Editing an antibody Fv against a bacterial desulfoferrodoxin ferrous iron-binding domain-containing protein

Target sequence: MEPQVEPKEKHIPVIEKLEDNKVIVKVGAVEHPMTEEHFIEWIELYKSGELVKHVDLKPSDKPEATFEVEFESLDDLMAKEHCNLHGTWQSDKEEMVV

Starting Fv, with heavy (H:) and light (L:) chains each numbered sequentially: VH: QVQLQESGPGLVKPSETLSLTCTVSGGSISNGDYVWGWIRQPPGKGLEWIGSIYGSGYTYYNPSLKSRVTISVDTSKNQFSLKMNSMTAADTAVYYCARADQLRVGGTVTEEFAAFAYWGQGTLVTVSS VL: QSALTQPPSVSGAPGQRVAISCTGSSANIGAGAFVHWYQQLPRTAPKLLIYGNSNRPSGVPDRFSGSQSGTSASLVITGLQPEDEADYFCQSFDSSSNQGVFGTGTKVTVL

Predicted structure:
């Protein structure tokens, strides 16, 4: 499949607090497709600039993941995701990181 | 039925690099369900996690070992490998490869440090001149 | 925390109950990280015995049970059998150092 422009609201990961020490990362504000041909391959969580969590996803999964992580503020967290067709995106940027 | 088998040299000289390979049968190493780990056990002592790798190639390592450890996958051979530089006598141990399963709740992957349900039989690596 | 603390040994007669503690901190067990338990018979690889605090894999007898409270976990063996003589290790995740951690290990002796 050729590179295409995707709406960024389907790619920019969104971090939400679930509980003390637990967050969910959703990809994105509008749910990204999860098909064999086009899906989110992984989600990563950074804390204060350091990569601390990683999960792999399959097309049968929802484009999201929960993480147990110690944090003081959601502002200390950043998430990345990788789409098999559209590259890497992160929660604090409006454009693909690659 | 998944089976893991460690292979590599049983003797390594001080300052040299250890290379071990884990061959996986009965399942695909690139399956997003699984995490692949290396664990070691010095003779008569406890278990130490070295590091883990996802089928995607993402790795994470024990911080005390990170500067000298590299874990990689070869999906075409259904293998993952351990390289550990600058070996010393303190690195003499049985080295195990193992598989852990990612946890899912209601179709959502939940990141937890998962249990290693499948282990290889282990291989003794002795560091000696 | 580079290791979870376990008693070095516990012992019991056949048929008795033994308990093995696994003591962590607010950065691992106390933060809600799961605790797993492994049995290691002499000269063999570890075998998963309990996962996710209290779940038994298929083939593990129900005389093995796990629990977690606060910053600690416990493995209980009831109806102790001679074949239970082994080393037992707990495992969890430490979020402050971002690493998997094993317990120091407990030898169970059957008298």
């Amino acid at each position: 499949m050729e590179p295409q422009v995707e709406p960024k609201e389907k790619h920019i990961p969104v971090i939400e607090k679930l509980e003390d020490n637990k967050v969910i990362v959703k990809v994105g504000a509008v749910e990204h497709p999860m098909t064999e041909e086009h899906f989110i391959e992984w989600i990563e969580l950074y804390k204060s600039g350091e990569l601390v969590k990683h999960v792999d996803l399959k097309p049968s999964d929802k484009p999201e993941a929960t993480f147990e992580v110690e944090f003081e503020s959601l502002d200390d967290l950043m998430a990345k995701e990788h789409c098999n067709l559209h590259g890497t995106w992160q929660s604090d940027k409006e454009e693909m990181v690659v | 039925q998944v089976q893991l088998q460690e292979s590599g040299p049983g003797l390594v000289k001080p300052s040299e690099t250890l290379s071990l390979t884990c061959t996986v049968s009965g399942g695909s190493i690139s399956n997003g369900d699984y995490v692949w780990g290396w664990i070691r056990q010095p003779p008569g002592k406890g278990l130490e996690w070295i590091g883990s790798i996802y089928g995607s190639g993402y790795t994470y390592y024990n911080p005390s070992l990170k500067s000298r450890v590299t874990i990689s996958v070869d999906t075409s051979k259904n293998q993952f490998s351990l390289k550990m530089n600058s070996m010393t006598a303190a690195d003499t141990a049985v080295y195990y490869c193992a598989r852990a399963d990612q946890l899912r709740v209601g179709g959502t992957v939940t990141e937890e440090f998962a249990a290693f349900a499948y282990w290889g039989q282990g291989t003794l690596v002795t560091v000696s001149s | 925390q580079s290791a979870l603390t376990q008693p070095p040994s516990v012992s019991g007669a056949p048929g008795q109950r033994v308990a093995i503690s696994c003591t962590g901190s607010s950065a691992n067990i106390g933060a809600g990280a799961f605790v797993h338990w492994y049995q290691q018979l002499p000269r063999t690889a570890p075998k998963l015995l309990i996962y996710g605090n209290s779940n038994r894999p298929s083939g593990v007898p129900d005389r093995f049970s796990g629990s977690q409270s606060g910053t600690s976990a416990s493995l209980v063996i009831t109806g102790l059998q001679p074949e239970d003589e082994a080393d037992y290790f707990c495992q969890s995740f430490d979020s402050s150092s971002n690493q998997g951690v094993f317990g120091t290990g407990t030898k169970v002796t059957v008298l």

All structures and binding effects described here came from a predictive model, not from experiments.

Variant 1. H:Y54F and H:T110A were applied to the starting design. In CDR-H2, H:Tyr54 lay against target His54, Val55 and Asp56 and hydrogen-bonded to the His54 backbone, while H:Thr110 in CDR-H3 hydrogen-bonded to target Thr66. Predicted affinity increased, making this the current lead. Both hydrogen bonds disappeared: H:Phe54 still rested on His54 and Asp56, and H:Ala110 only grazed Thr66. One or both bonds may not have repaid the cost of stripping water from a hydroxyl.

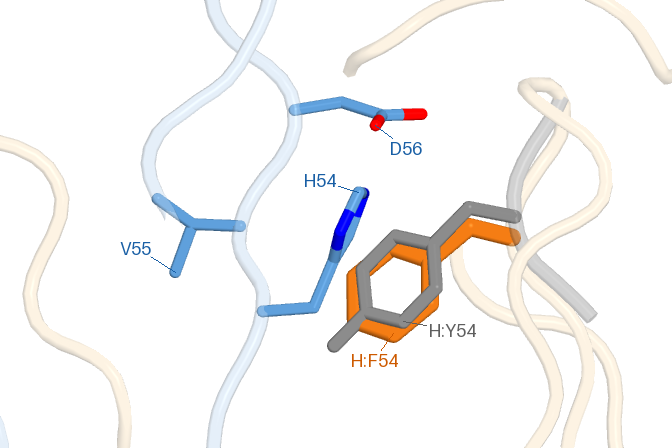
H:Y54F beside target His54, Val55 and Asp56, with the old side chain in gray, the new one in orange and target residues in blue. In every panel, a dashed line is a polar contact in that particular model; a bond that most other predictions lack is treated as absent in the text.

Variant 2. H:T108G removed a CDR-H3 side chain that hydrogen-bonded to target Glu64 and sat against Glu64 and Ala65. The edit was computed to be strongly unfavorable and was dropped. The model could no longer place the antibody reliably. Glycine offers no side-chain contact and loosens the backbone, so threonine probably both gripped the target strand and steadied the loop.

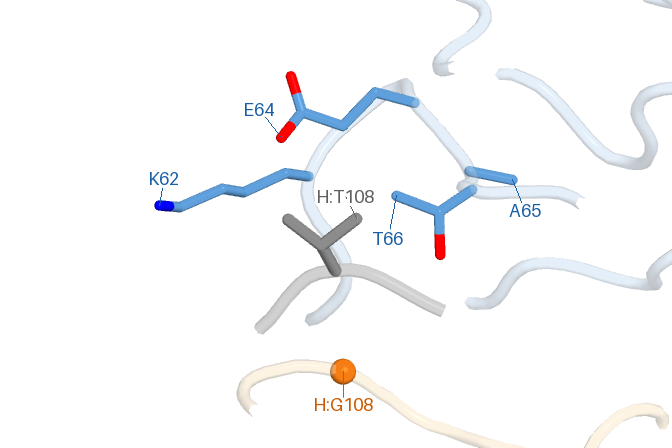
H:T108G overlaid on the earlier pose, with target Lys62, Glu64, Ala65 and Thr66.

Variant 3. H:Q102Y was paired with L:F93D. H:Gln102 in CDR-H3 hydrogen-bonded to the backbone of target Asp56, and L:Phe93 in CDR-L3 brushed target Lys53. The variant was less likely to bind, by the model, and the current lead stood. H:Tyr102 kept the bond and added contact with target Val55, while L:Asn98 gained a hydrogen bond to the target Val52 backbone. L:Asp93 formed a salt bridge with Lys53 but also sat near target Glu68. That repulsion may have offset the gains, though neither edit was tested alone.

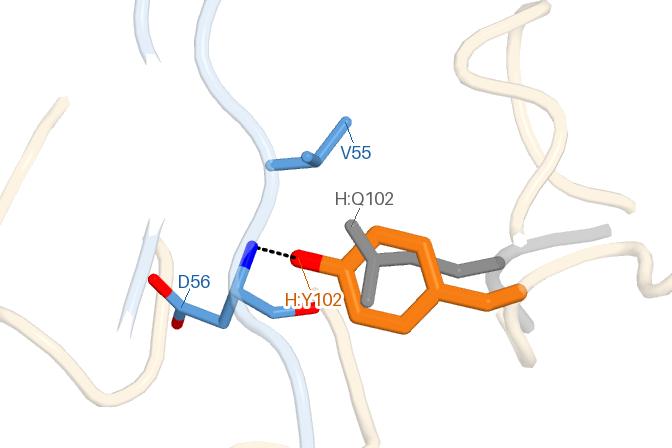
H:Q102Y with target Val55 and Asp56.

Variant 4. L:A33Y enlarged a CDR-L1 residue that made only glancing contact with target Glu68. This was predicted to be helpful, and the edit joined the current lead. The tyrosine also merely skimmed Glu68, so the contacts do not explain the gain.

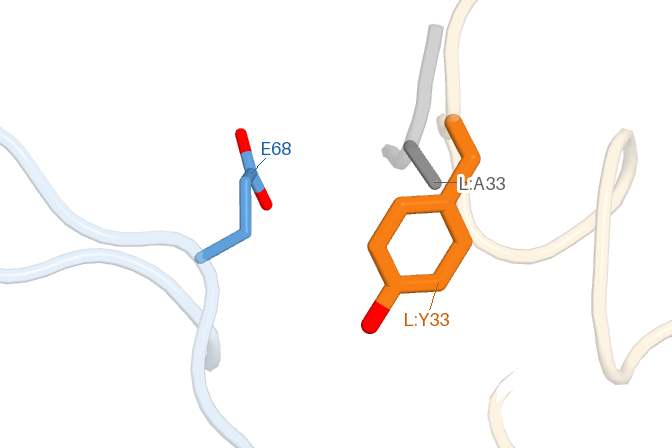
L:A33Y with target Glu68.

Variant 5. H:Q102E replaced the amide that hydrogen-bonded to the target Asp56 backbone with a carboxylate. Predicted affinity decreased sharply, and glutamine stayed. No dependable binding arrangement emerged. Glutamine and the tyrosine of variant 3 can both donate a hydrogen bond, whereas charged glutamate cannot. It would also bring negative charge toward Asp56, a second likely cost.

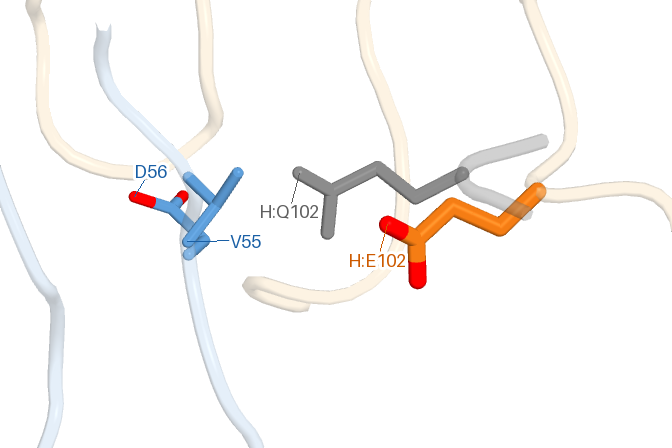
H:Q102E superimposed on the earlier pose, with target Val55 and Asp56.

Variant 6. H:D33E came with H:G107S. H:Asp33 in CDR-H1 leaned on target Lys58 and formed a salt bridge with it, and H:Gly107 in CDR-H3 made a main-chain hydrogen bond with target Lys62. The pair was computed to be favorable, and both edits entered the current lead. Those interactions survived, and H:Ser107 added contact with target Asp61, although H:Gly106 lost its bond to Lys62 and H:Thr108 its contact with target Ala65. Serine may have firmed up the loop, or the longer acid may have reached Lys58 more comfortably.

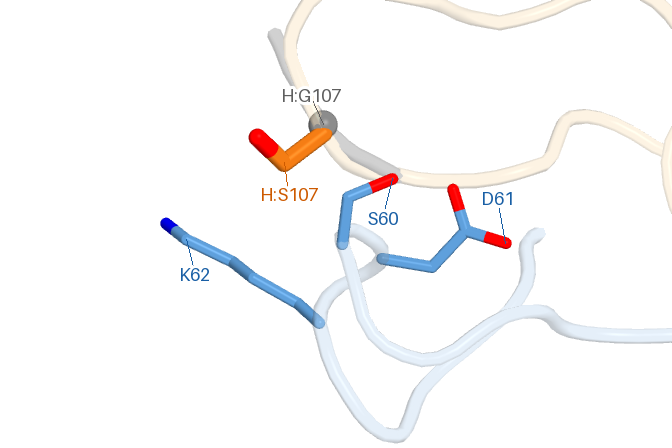
H:G107S with target Ser60, Asp61 and Lys62.

Variant 7. H:F54Y restored the hydroxyl on the ring resting against target His54 and Asp56. The model rated this far less likely to bind, so phenylalanine remained. The hydrogen bond to the His54 backbone returned, and H:Glu112 came close to the like-charged target Glu68. Burying the hydroxyl, or a small shift in pose, may have cost more than the bond returned. This single edit suggests that phenylalanine also contributed in variant 1.

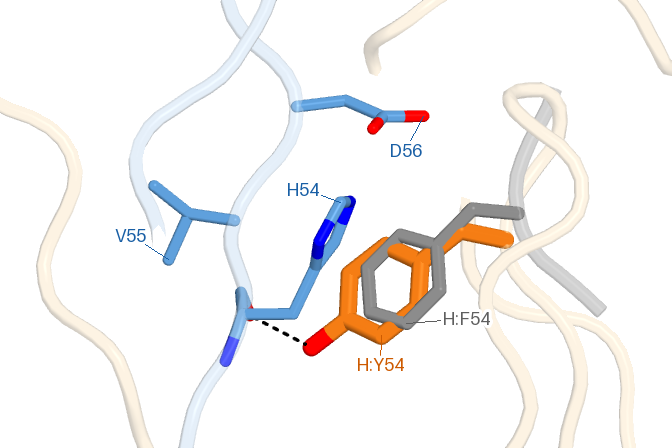
H:F54Y with target His54, Val55 and Asp56.

Variant 8. H:A110G deleted a methyl group that had only slight contact with target Thr66. The edit was predicted to be very harmful and was discarded. The modelled pose became uncertain, which so small a contact hardly explains. More likely, glycine made the loop too flexible between H:Val109 and H:Glu111, both of which hydrogen-bonded to Thr66 through the main chain.

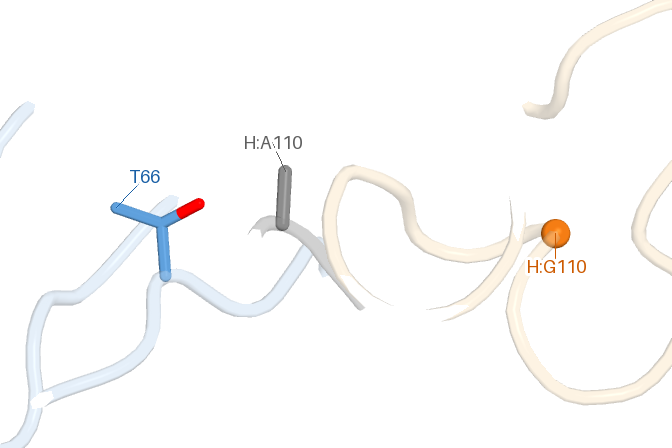
H:A110G laid over the earlier pose, with target Thr66.

Variant 9. H:V35E altered a CDR-H1 residue with no consistent target contact. Predicted affinity decreased greatly, leaving the current lead unchanged. The model settled on no clear complex. Lost contacts cannot account for this, but a charge in place of valine may have disturbed the antibody's own packing beneath its binding loops.

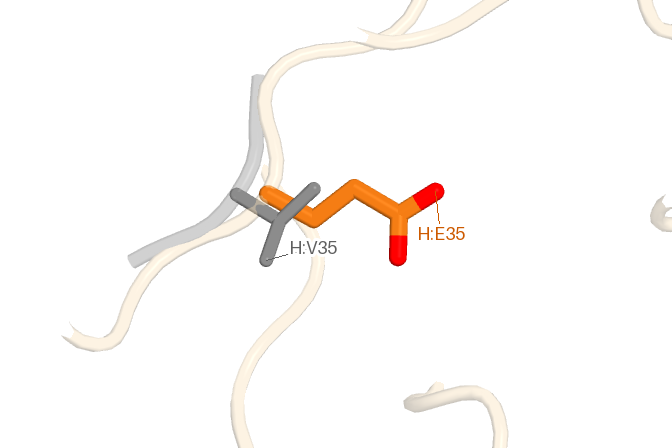
H:V35E overlaid on the earlier pose, with no target residue near enough to be drawn.

Variant 10. H:S56G was combined with H:A110T. H:Ser56 in CDR-H2 hydrogen-bonded to target His54 and Asp56, and H:Ala110 lightly touched target Thr66. Together they were computed to be highly unfavorable, and neither was kept. The antibody's placement became unreliable. Threonine at H:110 had been compatible with a defined pose in the starting design, which casts suspicion on losing the serine hydroxyl, but the edits were not separated.

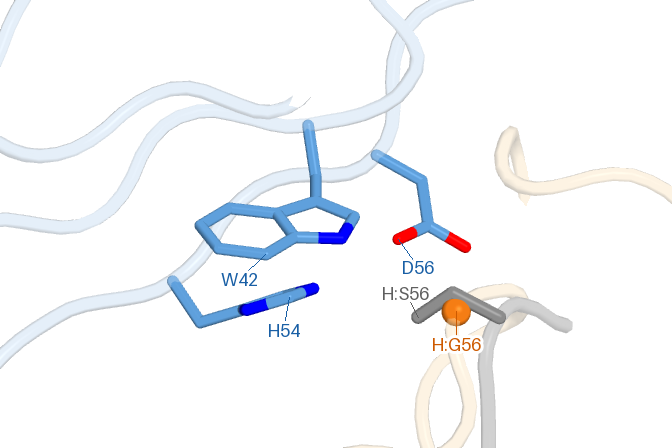
H:S56G superimposed on the earlier pose, with target Trp42, His54 and Asp56.

Variant 11. H:V109I accompanied L:S26G. H:Val109 nestled against target Val55 and Leu57 and made its main-chain bond with target Thr66, while L:Ser26 in CDR-L1 had no lasting target contact. The variant was predicted to be harmful and was set aside. Isoleucine preserved the valine's interactions and also reached target Asp61 and Ala65; L:Gly26 still made no steady contact. The extra carbon may have crowded a snug site, or glycine may have loosened CDR-L1.

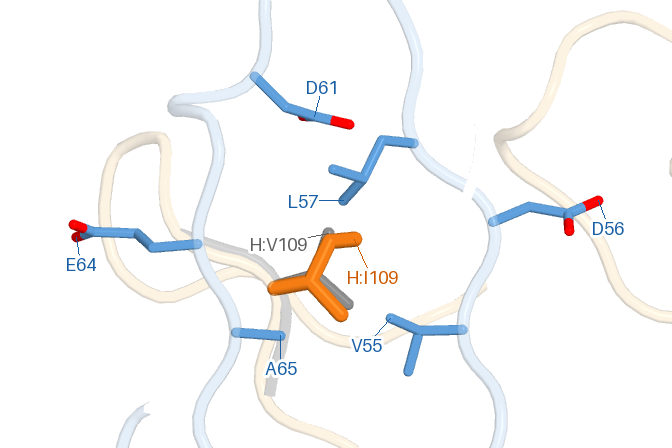
H:V109I with target Val55, Asp56, Leu57, Asp61, Glu64 and Ala65.

Variant 12. H:Y58L and H:E111G were made together. H:Tyr58 in CDR-H2 covered target Leu51 and His54. H:Glu111 lay along target Lys53, Val55 and Phe67, with a salt bridge to Lys53 and a main-chain bond to Thr66. Predicted affinity decreased steeply, and both original residues stayed. No trustworthy pose was found. Losing either the broad aromatic surface or the long, charge-paired side chain could have been responsible.

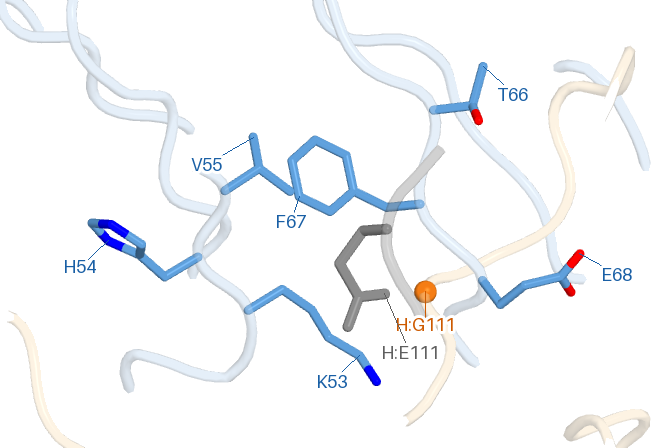
H:E111G laid over the earlier pose, with target Lys53, His54, Val55, Thr66, Phe67 and Glu68.

Variant 13. H:S107K and L:A31R each introduced a positive charge. H:Ser107 touched target Asp61 and bonded to the Lys62 backbone, and L:Ala31 in CDR-L1 skimmed target Asn21 and Glu70. By the model, this variant was much less likely to bind, so it was not carried forward. H:Lys107 retained the serine's contacts, and L:Arg31 gained a salt bridge with Glu70, leaving the loss unexplained by contacts. Immobilizing long, well-hydrated side chains may have cost more than an exposed salt bridge provided.

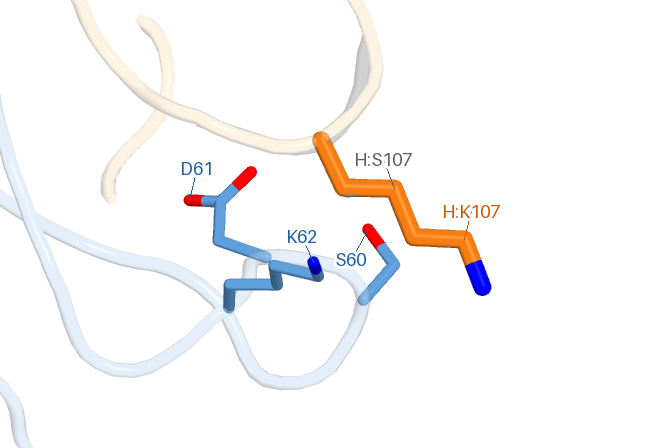
H:S107K with target Ser60, Asp61 and Lys62.

Variant 14. H:G32E added a side chain in CDR-H1 where glycine just reached target Asp56 and Leu57. It was computed to be markedly unfavorable, and glycine was retained. The complex was no longer predicted with confidence. Glutamate may have lacked room there, and would probably have been repelled by Asp56 and nearby target Glu41.

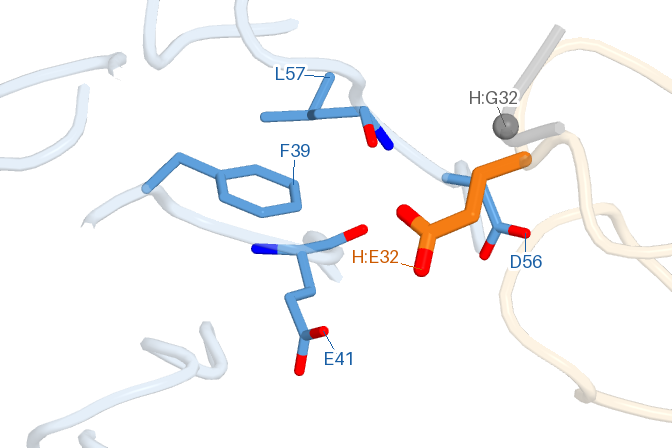
H:G32E overlaid on the earlier pose, with target Phe39, Glu41, Asp56 and Leu57.

Variant 15. H:S56R and H:V109R replaced the serine bonded to target His54 and Asp56 and the valine seated against target Val55 and Leu57. The combination was predicted to be severely harmful, and the current lead held. The model offered no convincing pose. Arginine might seem suited to an acidic target, but it was plausibly too bulky for the serine's place, too polar for the valine's, or both.

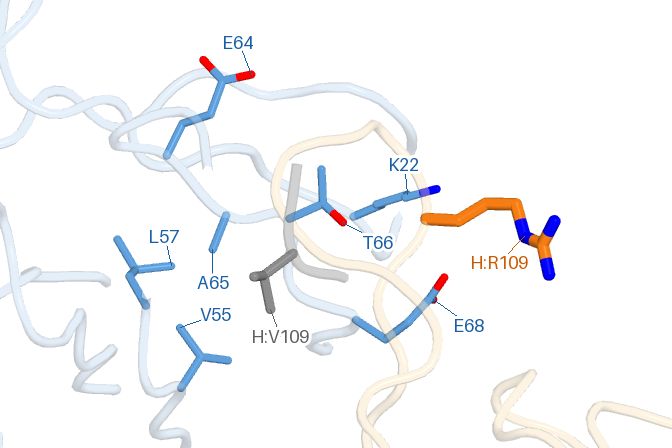
H:V109R superimposed on the earlier pose, with target residues including Val55, Leu57, Ala65 and Thr66.

Variant 16. H:A110L and L:A31Y enlarged two alanines, the first grazing target Thr66 and the second target Asn21 and Glu70. Predicted affinity decreased substantially, and both edits were abandoned. How this variant would sit on the target was unclear. Either larger side chain may have obstructed close approach, since a light contact does not guarantee spare room.

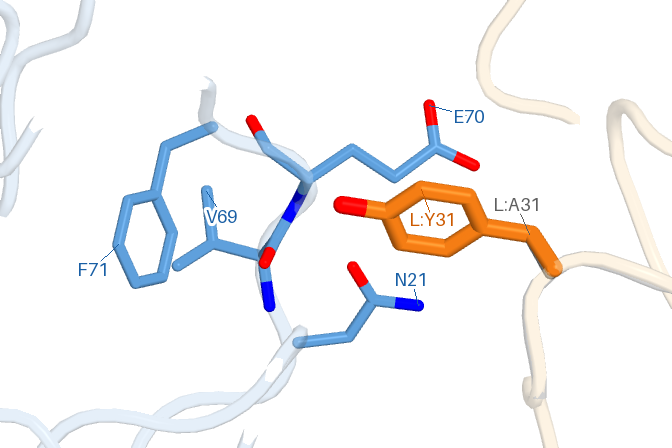
L:A31Y laid over the earlier pose, with target Asn21, Val69, Glu70 and Phe71.

Variant 17. H:R104K changed a CDR-H3 arginine that formed a salt bridge with target Asp61 while lying against the like-charged target Lys58. Although it preserved the charge, the edit was computed to be strongly unfavorable, and arginine stayed. The prediction lost its well-defined pose. Arginine's longer reach and flat, spread-out charge probably let it engage Asp61 beside Lys58 in a way lysine could not.

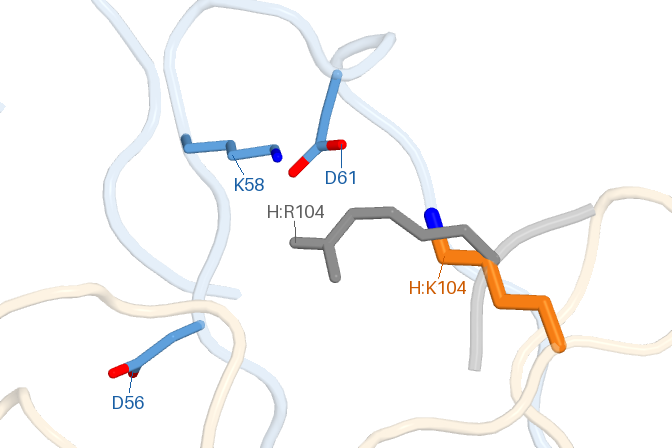
H:R104K overlaid on the earlier pose, with target Asp56, Lys58 and Asp61.

The best design overall was variant 6, carrying H:D33E, H:Y54F, H:G107S, H:T110A and L:A33Y. It was far more likely to bind than the starting design, by the model, although its interface was predicted with only moderate confidence.

Final sequence: VH: QVQLQESGPGLVKPSETLSLTCTVSGGSISNGEYVWGWIRQPPGKGLEWIGSIFGSGYTYYNPSLKSRVTISVDTSKNQFSLKMNSMTAADTAVYYCARADQLRVGSTVAEEFAAFAYWGQGTLVTVSS VL: QSALTQPPSVSGAPGQRVAISCTGSSANIGAGYFVHWYQQLPRTAPKLLIYGNSNRPSGVPDRFSGSQSGTSASLVITGLQPEDEADYFCQSFDSSSNQGVFGTGTKVTVL

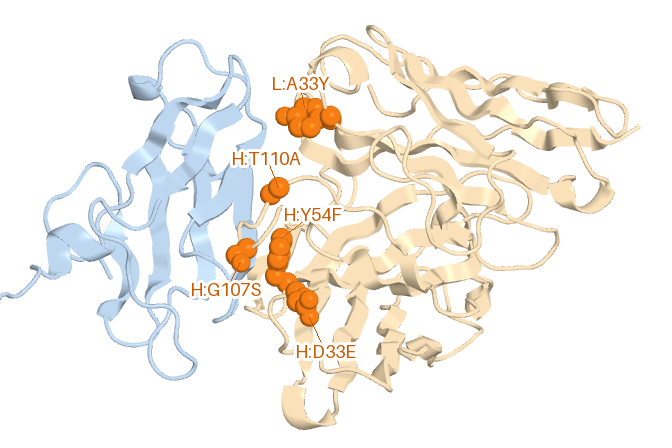
The final complex, with the target in pale blue, the binder in pale orange and side chains that differ from the start as orange spheres.

Against this target, the predictions favored a heavy-chain grip on two strands and the loop joining them. On the strand containing target His54 and Asp56, they favored phenylalanine over tyrosine at H:54 and a neutral hydrogen-bond donor at H:102. At the loop, the best design paired an acid at H:33 with target Lys58, arginine at H:104 with Asp61, and serine at H:107 with Asp61 and the Lys62 backbone. Along the second strand, the model preferred threonine at H:108 for target Glu64, and alanine over glycine at H:110. Tyrosine at L:33 was also favored, for unclear reasons.

Other residues carried the modelled interface but were changed only in paired edits, so their individual importance is less certain. These were the small hydroxyl of H:Ser56 at target His54 and Asp56, the ring of H:Tyr58 over Leu51, compact H:Val109 against Val55 and Leu57, and H:Glu111 paired with Lys53. The last two also held target Thr66 through main-chain bonds.

The predictions argued against glycine at H:108 or H:110, glutamate at H:32, H:35 or H:102, and lysine at H:104. They also gave little reason to chase contacts for their own sake, since several variants that gained a hydrogen bond, a salt bridge or more packing were predicted to bind less well.